Designing a minibinder against NosL

A protein surface made mostly of loops poses a chemical problem: it mixes greasy side chains, charged groups and exposed backbone, and a binder must cover the first without stranding the others away from water. The site here, on the nitrous oxide reductase accessory protein NosL from Nitrospirota, was of that kind, with methionines and prolines bordered by lysines and aspartates. All structures and outcomes below were computed, so the verdicts reflect predicted interface quality and no measured affinity.

Target sequence: MLVLLVFFSSGVASYAAEALKPNTKDKCSVCGMIVHPSPQWVAQIIFKDGSYAMFDGPKDMLKYYHNMPKYNKDKTQADISDIYVTDYYTAKPVKAQDITFVTGSDVMGPMGKEYVPVSDDKVKTFMVDHKGGKSVKFADIKAEDLSGEMPAQHKGH

Starting 80-residue binder: DKELEKLMKVFKKNPGLLINVKRIAEGDYIEEMLEEFMEAYKDLGLLPPEVKNPKEFKKYLKKLFKKYEKEFEEFIKKHQ

Modelled complex:
């Protein structure tokens, strides 16, 4: 009987590798916007210790990921267990490395222009339906892309 | 009221925007939120041309929320 109480959170920390549903108090770790009203835009970083950062869209998740000392002095990329975004078409969580991001389309998130997560097999359809854009994989998005992401080049509307 | 119609058209597509306008108006924000939110407002075609910096933007949002408080609170209640 005693053993169950002692096993505390070991399995929970390992289990935190699955996508979480934001609670009503969760705020974006970059901009501070409340996350839950826009569930189709949710992004999250889950850390190996079971803690997490929530985001109201992939753009702020990427800003956080590429400049973690600014947003979380206690963590580095090496502490990350998983990164989830929300698939544009299915509205289901998907690992960031397993999906394509489309920039420069006419689709706007809660923070304006976005890196829209789109299943690889639907990218062409998405670009036709949403007035073009550029596809990029998670690993190919660099810090330089984000700091200059807002200058004139992404005014696709 | 054409201003309200324009704002509500955007807020219906992005309910989180109005919830966060209320938070800024009440002082519940960080500086990054003001900066990013101002750029989002500009991208959405909502930023008045006379609003040139985050300090002016905060004042604008406070005035905006007071002006349409009834309509905005009803919307927020429905979407929280």
């Amino acid at each position: 009987m005693l053993v169950l109480l002692v096993f505390f959170s070991s399995g929970v920390a390992s289990y935190a590798a699955e996508a979480l549903k934001p609670n009503t108090k969760d705020k974006c770790s970059v901009c501070g916007m409340i996350v839950h009203p826009s569930p189709q835009w949710v992004a999250q970083i889950i850390f190996k210790d079971g803690s997490y950062a929530m985001f109201d869209g992939p753009k702020d998740m990427l800003k956080y990921y590429h400049n973690m000392p600014k947003y979380n002095k206690d963590k580095t990329q090496a502490d990350i267990s998983d990164i989830y975004v929300t698939d544009y078409y299915t509205a289901k969580p998907v690992k960031a490395q397993d999906i394509t991001f489309v920039t420069g389309s006419d689709v706007m998130g809660p923070m304006g222009k976005e890196y829209v997560p789109v299943s690889d097999d639907k990218v062409k359809t998405f670009m036709v339906d949403h007035k073009g854009g550029k596809s990029v994989k998670f690993a190919d998005i660099k810090a330089e892309d984000l700091s200059g992401e807002m200058p004139a080049q992404h005014k696709g509307h | 009221d054409k201003e309200l119609e324009k704002l509500m058209k955007v807020f219906k597509k992005n309910p989180g925007l109005l919830i966060n306008v209320k938070r800024i108006a009440e002082g519940d924000y960080i500086e990054e939120m003001l900066e990013e939110f101002m750029e989002a407002y500009k991208d959405l075609g909502l930023l008045p041309p006379e609003v040139k910096n985050p300090k002016e933007f905060k004042k604008y949002l406070k005035k905006l929320f007071k002006k349409y408080e009834k309509e905005f609170e009803e919307f927020i209640k429905k979407h929280q």

The binder met the target with its second and third helices and the loop between them. Each round mutated the template, meaning the best design so far, and was judged against it. Mutations always refer to the binder.

Round 1 changed leucine 44 to phenylalanine, and predicted affinity was essentially unchanged. In the third helix, Leu44 had rested against target Met108, whereas the ring lay against target Pro110 and Gly112. One nonpolar contact apparently substituted for another, and the template kept its leucine.

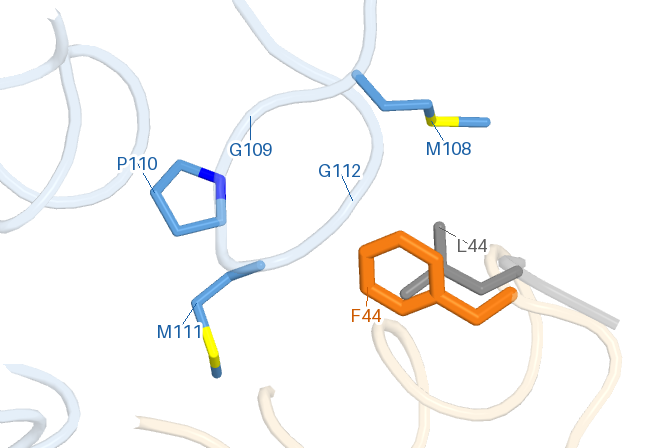
Leucine 44 to phenylalanine beside target Met108, Pro110 and Gly112, with the old side chain gray, the new one orange and target residues blue. These views use one predicted model apiece and draw its polar contacts as dashes; some don't hold up in repeat predictions, and the text doesn't count them.

Round 2 combined isoleucine 30 to serine with phenylalanine 37 to tyrosine. Predicted affinity held about level. The serine, in the connecting loop, gave up the isoleucine's contact with target Cys31. The tyrosine, in the third helix, kept target Met33 and also reached target Cys31 and Met111. Loss and gain may have cancelled, and neither mutation was kept.

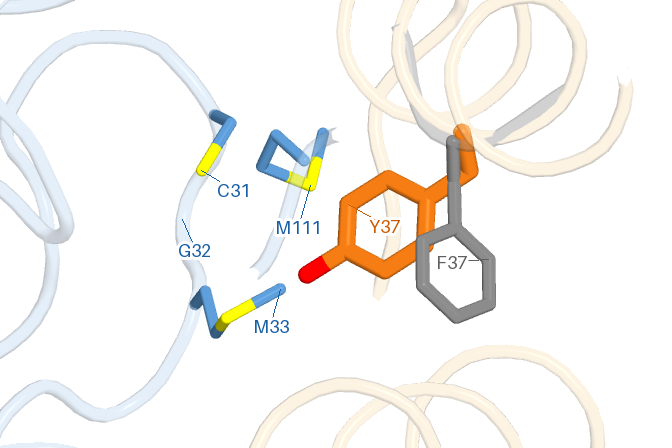
Phenylalanine 37 to tyrosine, with target Cys31, Met33 and Met111.

In round 3, leucine 17 to phenylalanine and methionine 33 to phenylalanine together decreased predicted affinity. Binder Leu17, in the second helix, had only grazed target Met33 and Pro110, while binder Met33, in the third, had leaned on target Cys31. The variant could not be placed reliably, so the cause stayed uncertain. The starting design remained the template.

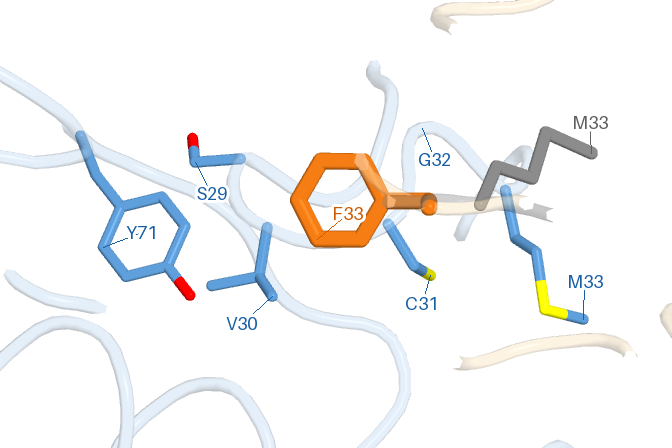
Methionine 33 to phenylalanine, overlaid on the earlier pose near target Cys31 and Tyr71.

Round 4 took arginine 23 to glutamine, and predicted affinity increased sharply. From the second helix, the arginine had hydrogen bonded to the backbone of target Gly32, but it also brought positive charge close to target Lys27. Glutamine kept that bond, added one to the backbone of target Ile34, and nestled against target Met33 and Ile34. Binder Asn20 now bonded to the backbone of target Pro110. A neutral amide can both donate and accept hydrogen bonds, so it probably suited the exposed backbone while relieving the repulsion. This became the template.

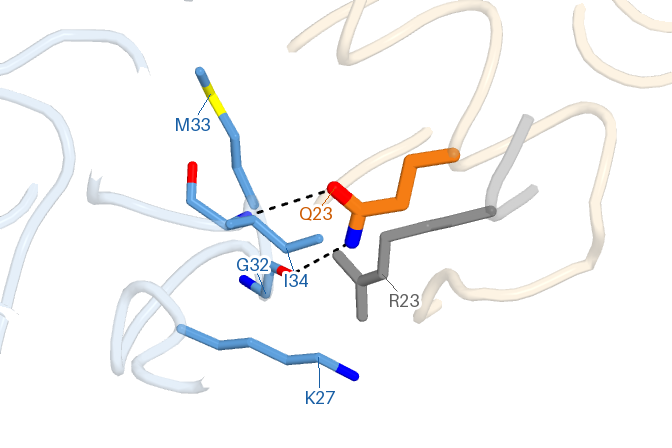
Arginine 23 to glutamine among target Lys27, Gly32, Met33 and Ile34.

Round 5 paired asparagine 20 to aspartate with phenylalanine 37 to tyrosine, for a large decrease in predicted affinity. The binder moved, and Asp20 bonded to the backbone of target Met33 in place of Pro110. Tyr37 added target Cys31 to its contact with target Met111, but binder Gln23 lost its backbone bonds. Aspartate cannot donate to a backbone carbonyl as asparagine can, a plausible cause that the pairing left unproven. Both mutations were dropped.

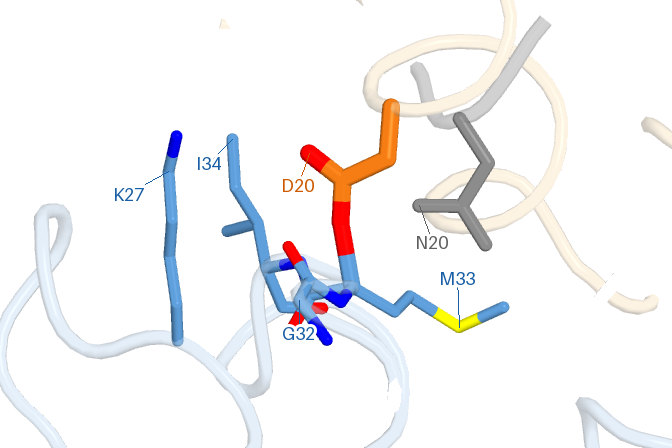
Asparagine 20 to aspartate near target Gly32, Met33 and Ile34, with the old binder overlaid on the new pose.

Round 6 tried asparagine 20 to lysine with phenylalanine 37 to methionine. Predicted affinity decreased steeply, and no dependable pose emerged. The pair replaced both the amide that bonded to target Pro110 and the ring that covered target Met111. Either change could have been responsible, and the template stood.

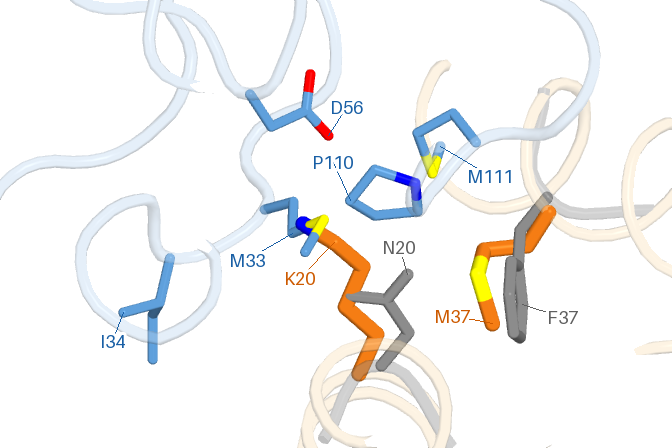
Asparagine 20 to lysine and phenylalanine 37 to methionine, overlaid on the earlier pose near target Met33, Pro110 and Met111.

With glutamine 23 to aspartate and aspartate 28 to tyrosine in round 7, predicted affinity decreased greatly. The binder shifted and neither new residue held a lasting contact. Gone were the bonds from Gln23 to target Gly32 and Ile34, and the salt bridge from the binder's loop to target Lys27. Removing neighboring polar anchors together probably loosened this edge, and the pair was discarded.

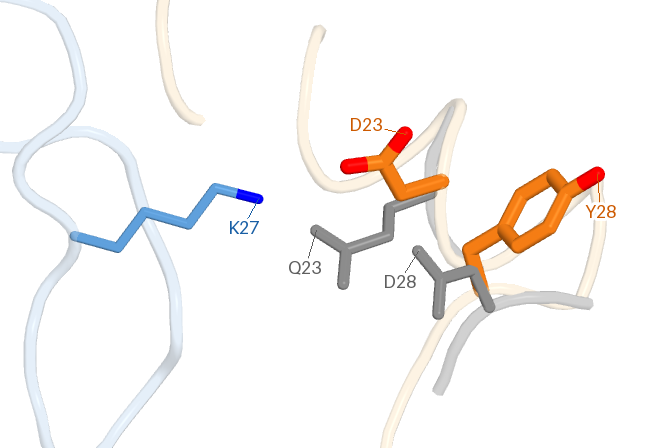
Glutamine 23 to aspartate and aspartate 28 to tyrosine near target Lys27, with the old binder overlaid on the new pose.

Round 8 changed aspartate 28 to glutamate, which decreased predicted affinity. The salt bridge to target Lys27 survived, and binder Ile30 even gained a backbone bond to target Cys31. However, binder Gln23 lost its bond to target Gly32, and binder Glu32 its bond to target Tyr71. The extra methylene seemed to unsettle neighboring contacts, so aspartate stayed.

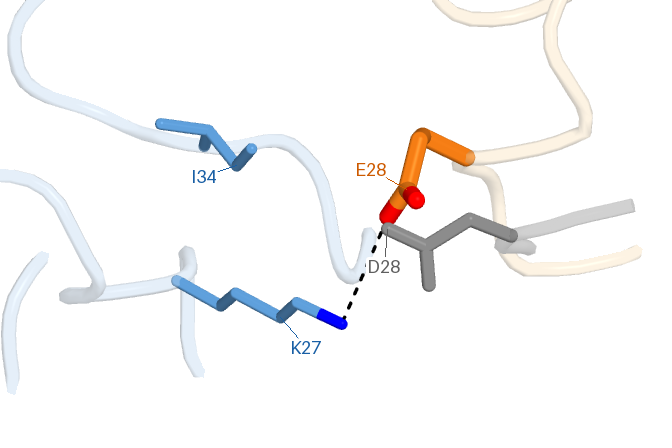
Aspartate 28 to glutamate beside target Lys27 and Ile34.

Isoleucine 30 to valine, in round 9, brought a decrease in predicted affinity. Valine, smaller by a carbon, still touched target Cys31, and the contacts offered no clear explanation. The template kept isoleucine.

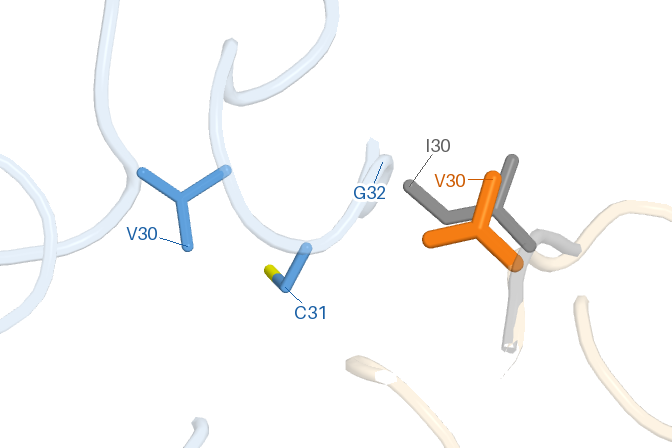
Isoleucine 30 to valine beside target Val30, Cys31 and Gly32.

Round 10 joined glutamate 32 to glutamine with phenylalanine 37 to tyrosine, and the decrease in predicted affinity was large. Binder Glu32, in the third helix, had touched target Val30 and hydrogen bonded to target Tyr71. In the shifted pose, glutamine merely lay against Tyr71. Binder Tyr37 added target Met33, but binder Asn20 lost its bond to target Pro110. A carboxylate may be the better partner for the target's phenol, though that mutation was not tested alone. Neither was retained.

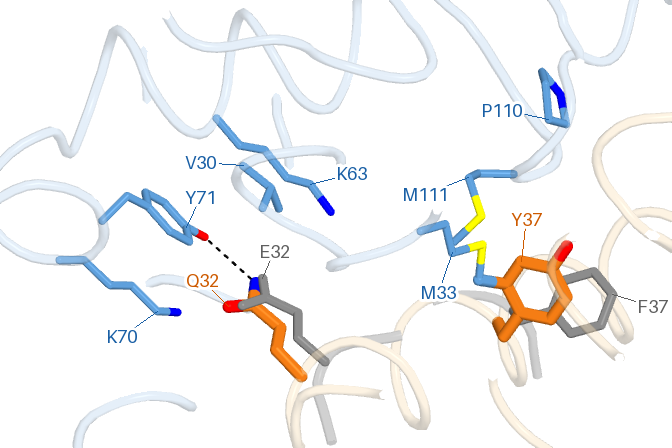
Glutamate 32 to glutamine and phenylalanine 37 to tyrosine, with target Val30, Met33, Tyr71 and Met111.

In round 11, isoleucine 30 to leucine decreased predicted affinity markedly and was dropped. Despite its equal size, leucine lost steady contact with target Cys31, and binder Glu32 came away from target Val30 and Tyr71. Side-chain shape probably mattered in this loop, although serine had been tolerated alongside Tyr37 on the earlier template.

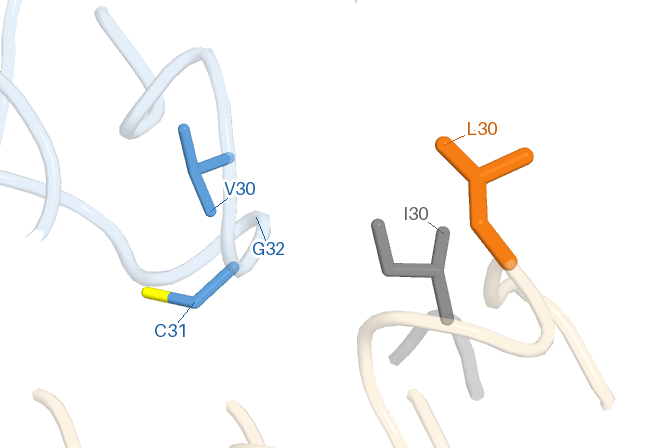
Isoleucine 30 to leucine near target Val30, Cys31 and Gly32.

Round 12 made methionine 33 to leucine and alanine 40 to leucine. A large decrease in predicted affinity followed. Binder Leu33 kept target Cys31 and Met33 and added target Met111, while Leu40, further along the helix, left Met111 for target Met108 and Gly112. The binder moved, losing its salt bridge to target Lys27 and its bond to target Gly32. Added bulk at position 40 or branching at 33 may have levered it out of place. The template was unchanged.

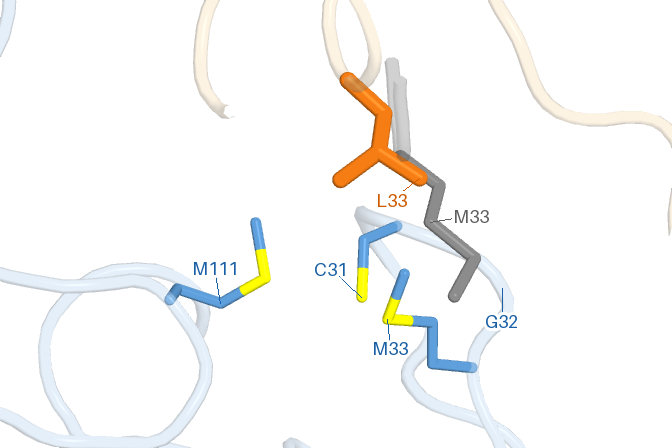
Methionine 33 to leucine, with target Cys31, Gly32, Met33 and Met111.

Round 13 changed asparagine 20 to glutamine, and predicted affinity decreased. The longer amide still touched target Met33 but missed the backbone of target Pro110, and binder Gln23 lost its bond to target Gly32. Reach evidently mattered as well as the functional group, so asparagine stayed.

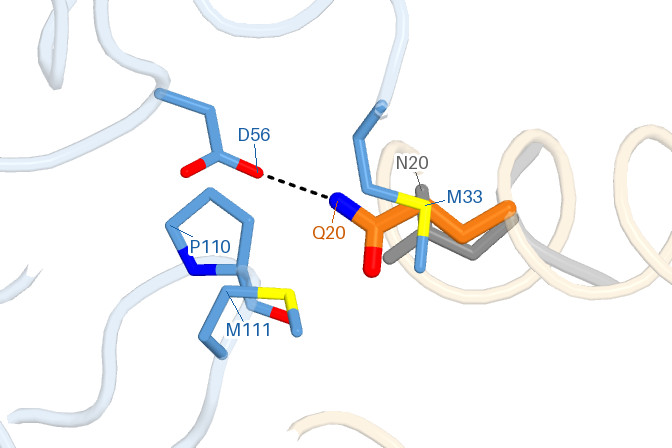
Asparagine 20 to glutamine among target Met33, Asp56, Pro110 and Met111.

Round 14 combined glycine 16 to glutamine with leucine 17 to phenylalanine. Predicted affinity increased greatly. Gly16, in the second helix, had scarcely reached the target. Glutamine lay against target Met33 and Pro110 and hydrogen bonded to the backbones of target Ile34 and Ser38, as well as the serine's side chain. Phe17 rested on target Pro110, as leucine had, and binder Met33 gained a backbone bond to target Cys31. The contacts pointed to glutamine filling a vacant polar site, but credit could not be divided. Both mutations entered the template.

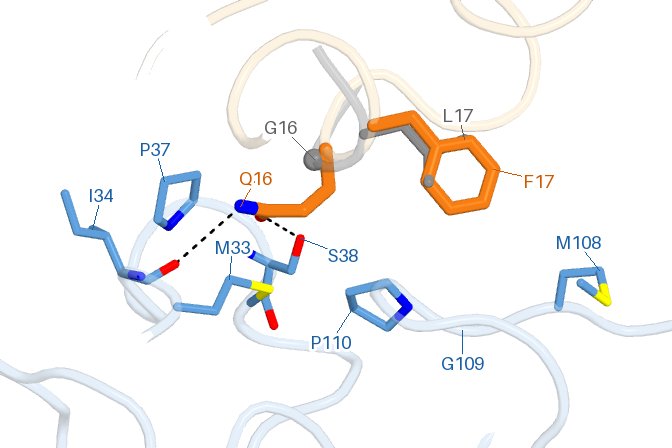
Glycine 16 to glutamine and leucine 17 to phenylalanine, with target Met33, Ile34, Ser38 and Pro110.

Asparagine 20 to tyrosine, in round 15, decreased predicted affinity heavily. The ring spread across target Met33, Pro110 and Met111 and hydrogen bonded to target Asp56, but the backbone bond to Pro110 was lost. Binder Gln16, one helical turn away, also lost bonds to target Ile34 and Ser38. The broader contact apparently crowded out a better polar arrangement, and it was not kept.

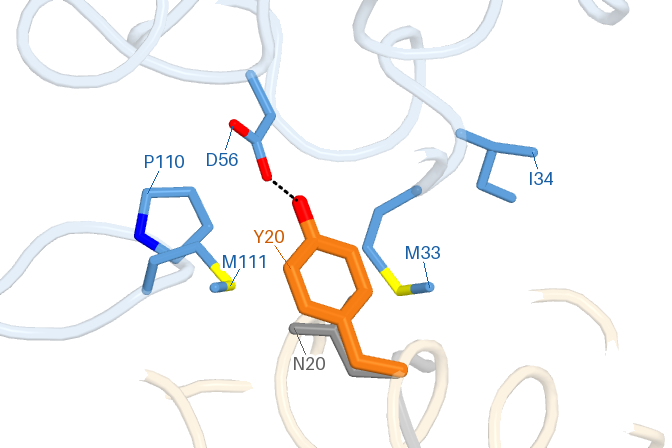
Asparagine 20 to tyrosine among target Met33, Asp56, Pro110 and Met111.

Round 16 took phenylalanine 17 to leucine and glutamine 23 to tryptophan, with a steep decrease in predicted affinity. No trustworthy pose was found. Leucine had already sat against target Pro110 in an earlier template, so suspicion fell on the bulky indole, which could hardly reproduce glutamine's bonds to target Gly32 and Ile34. The pair was dropped.

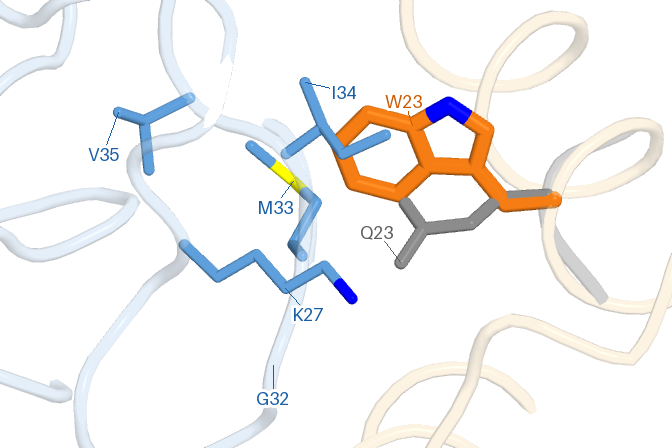
Glutamine 23 to tryptophan, overlaid on the earlier pose near target Lys27, Gly32 and Ile34.

Round 17 paired glutamine 23 to tryptophan with glutamate 32 to tyrosine. Predicted affinity again decreased sharply, and the placement was uncertain. Large rings had replaced the amide facing target Gly32 and Ile34 and the carboxylate bonded to target Tyr71. Their separate effects were unknown, and the template stood.

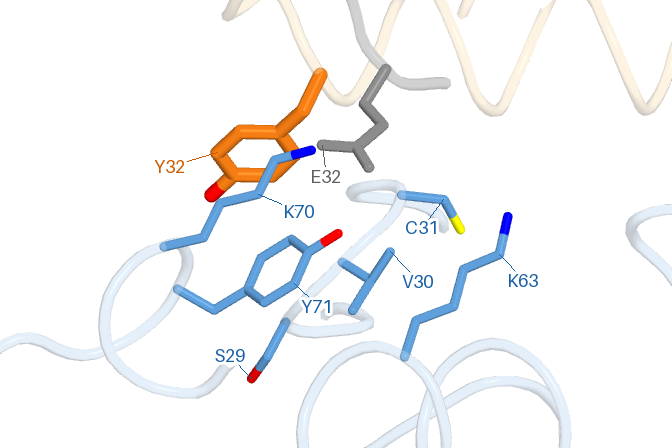
Glutamate 32 to tyrosine near target Val30, Cys31 and Tyr71.

Round 18 applied aspartate 28 to glutamate to the newer template, where predicted affinity decreased greatly. This time the salt bridge to target Lys27 disappeared, along with bonds from binder Gln23 to target Gly32 and from binder Met33 to target Cys31. On both templates, then, the right charge seemed insufficient without the right length. Aspartate was retained.

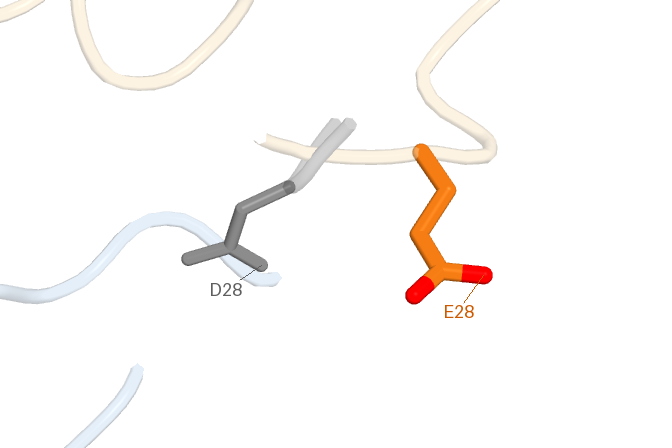
Aspartate 28 to glutamate, with the old binder overlaid on the new pose and no target residue near enough to draw.

Round 19 changed aspartate 43 to asparagine, giving a large decrease in predicted affinity. The third-helix aspartate had formed a salt bridge with target Lys113, while the neutral amide found no steady partner. Binder Gln16 also lost a bond to target Ser38, and binder Phe17 left target Pro110. The charge pair probably helped seat the whole binder, and the mutation was dropped.

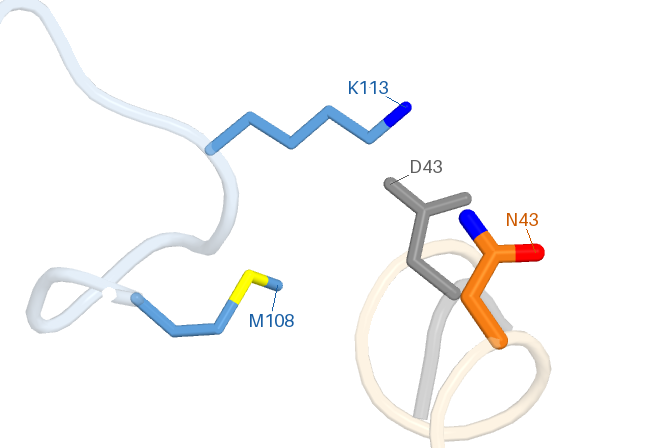
Aspartate 43 to asparagine near target Met108 and Lys113.

The best design was the round 14 template, carrying glycine 16 to glutamine, leucine 17 to phenylalanine and arginine 23 to glutamine. Its predicted affinity was far above that of the starting binder, and its interface was modelled with confidence.

Final sequence: DKELEKLMKVFKKNPQFLINVKQIAEGDYIEEMLEEFMEAYKDLGLLPPEVKNPKEFKKYLKKLFKKYEKEFEEFIKKHQ

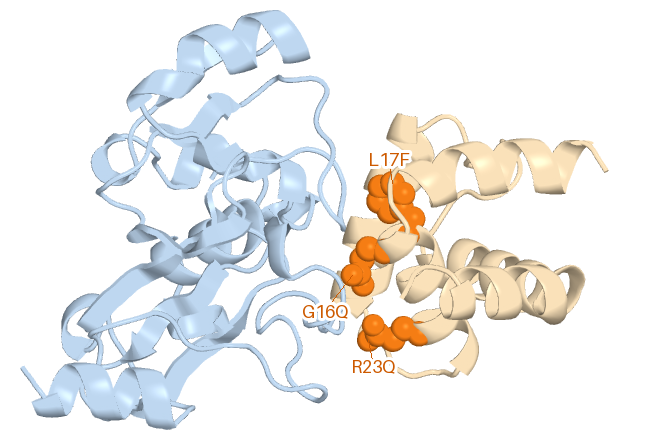
The final complex, with the target pale blue, the binder pale orange and side chains that differ from the start as orange spheres.

Overall, the predictions favored a row of neutral amides along the binder's second helix, each of suitable length: Gln16 for target Ile34 and Ser38, Asn20 for the backbone of target Pro110, and Gln23 for the backbone of target Gly32 and Ile34. Around them they favored binder carboxylates, with Asp28 facing target Lys27, Asp43 facing target Lys113 and, less certainly, Glu32 facing target Tyr71.

The favored nonpolar surface placed binder Phe17 and Ile19 on target Pro110 and Pro37, binder Ile30 and Met33 on target Cys31, and binder Phe37 and Ala40 on target Met111. Position 44 accepted leucine or phenylalanine. The predictions argued against positive charge beside target Lys27, large rings or charges in place of the amides, lengthening Asp28 and neutralizing Asp43. Extra packing was a poor trade when it displaced the hydrogen bonds to the target's loops.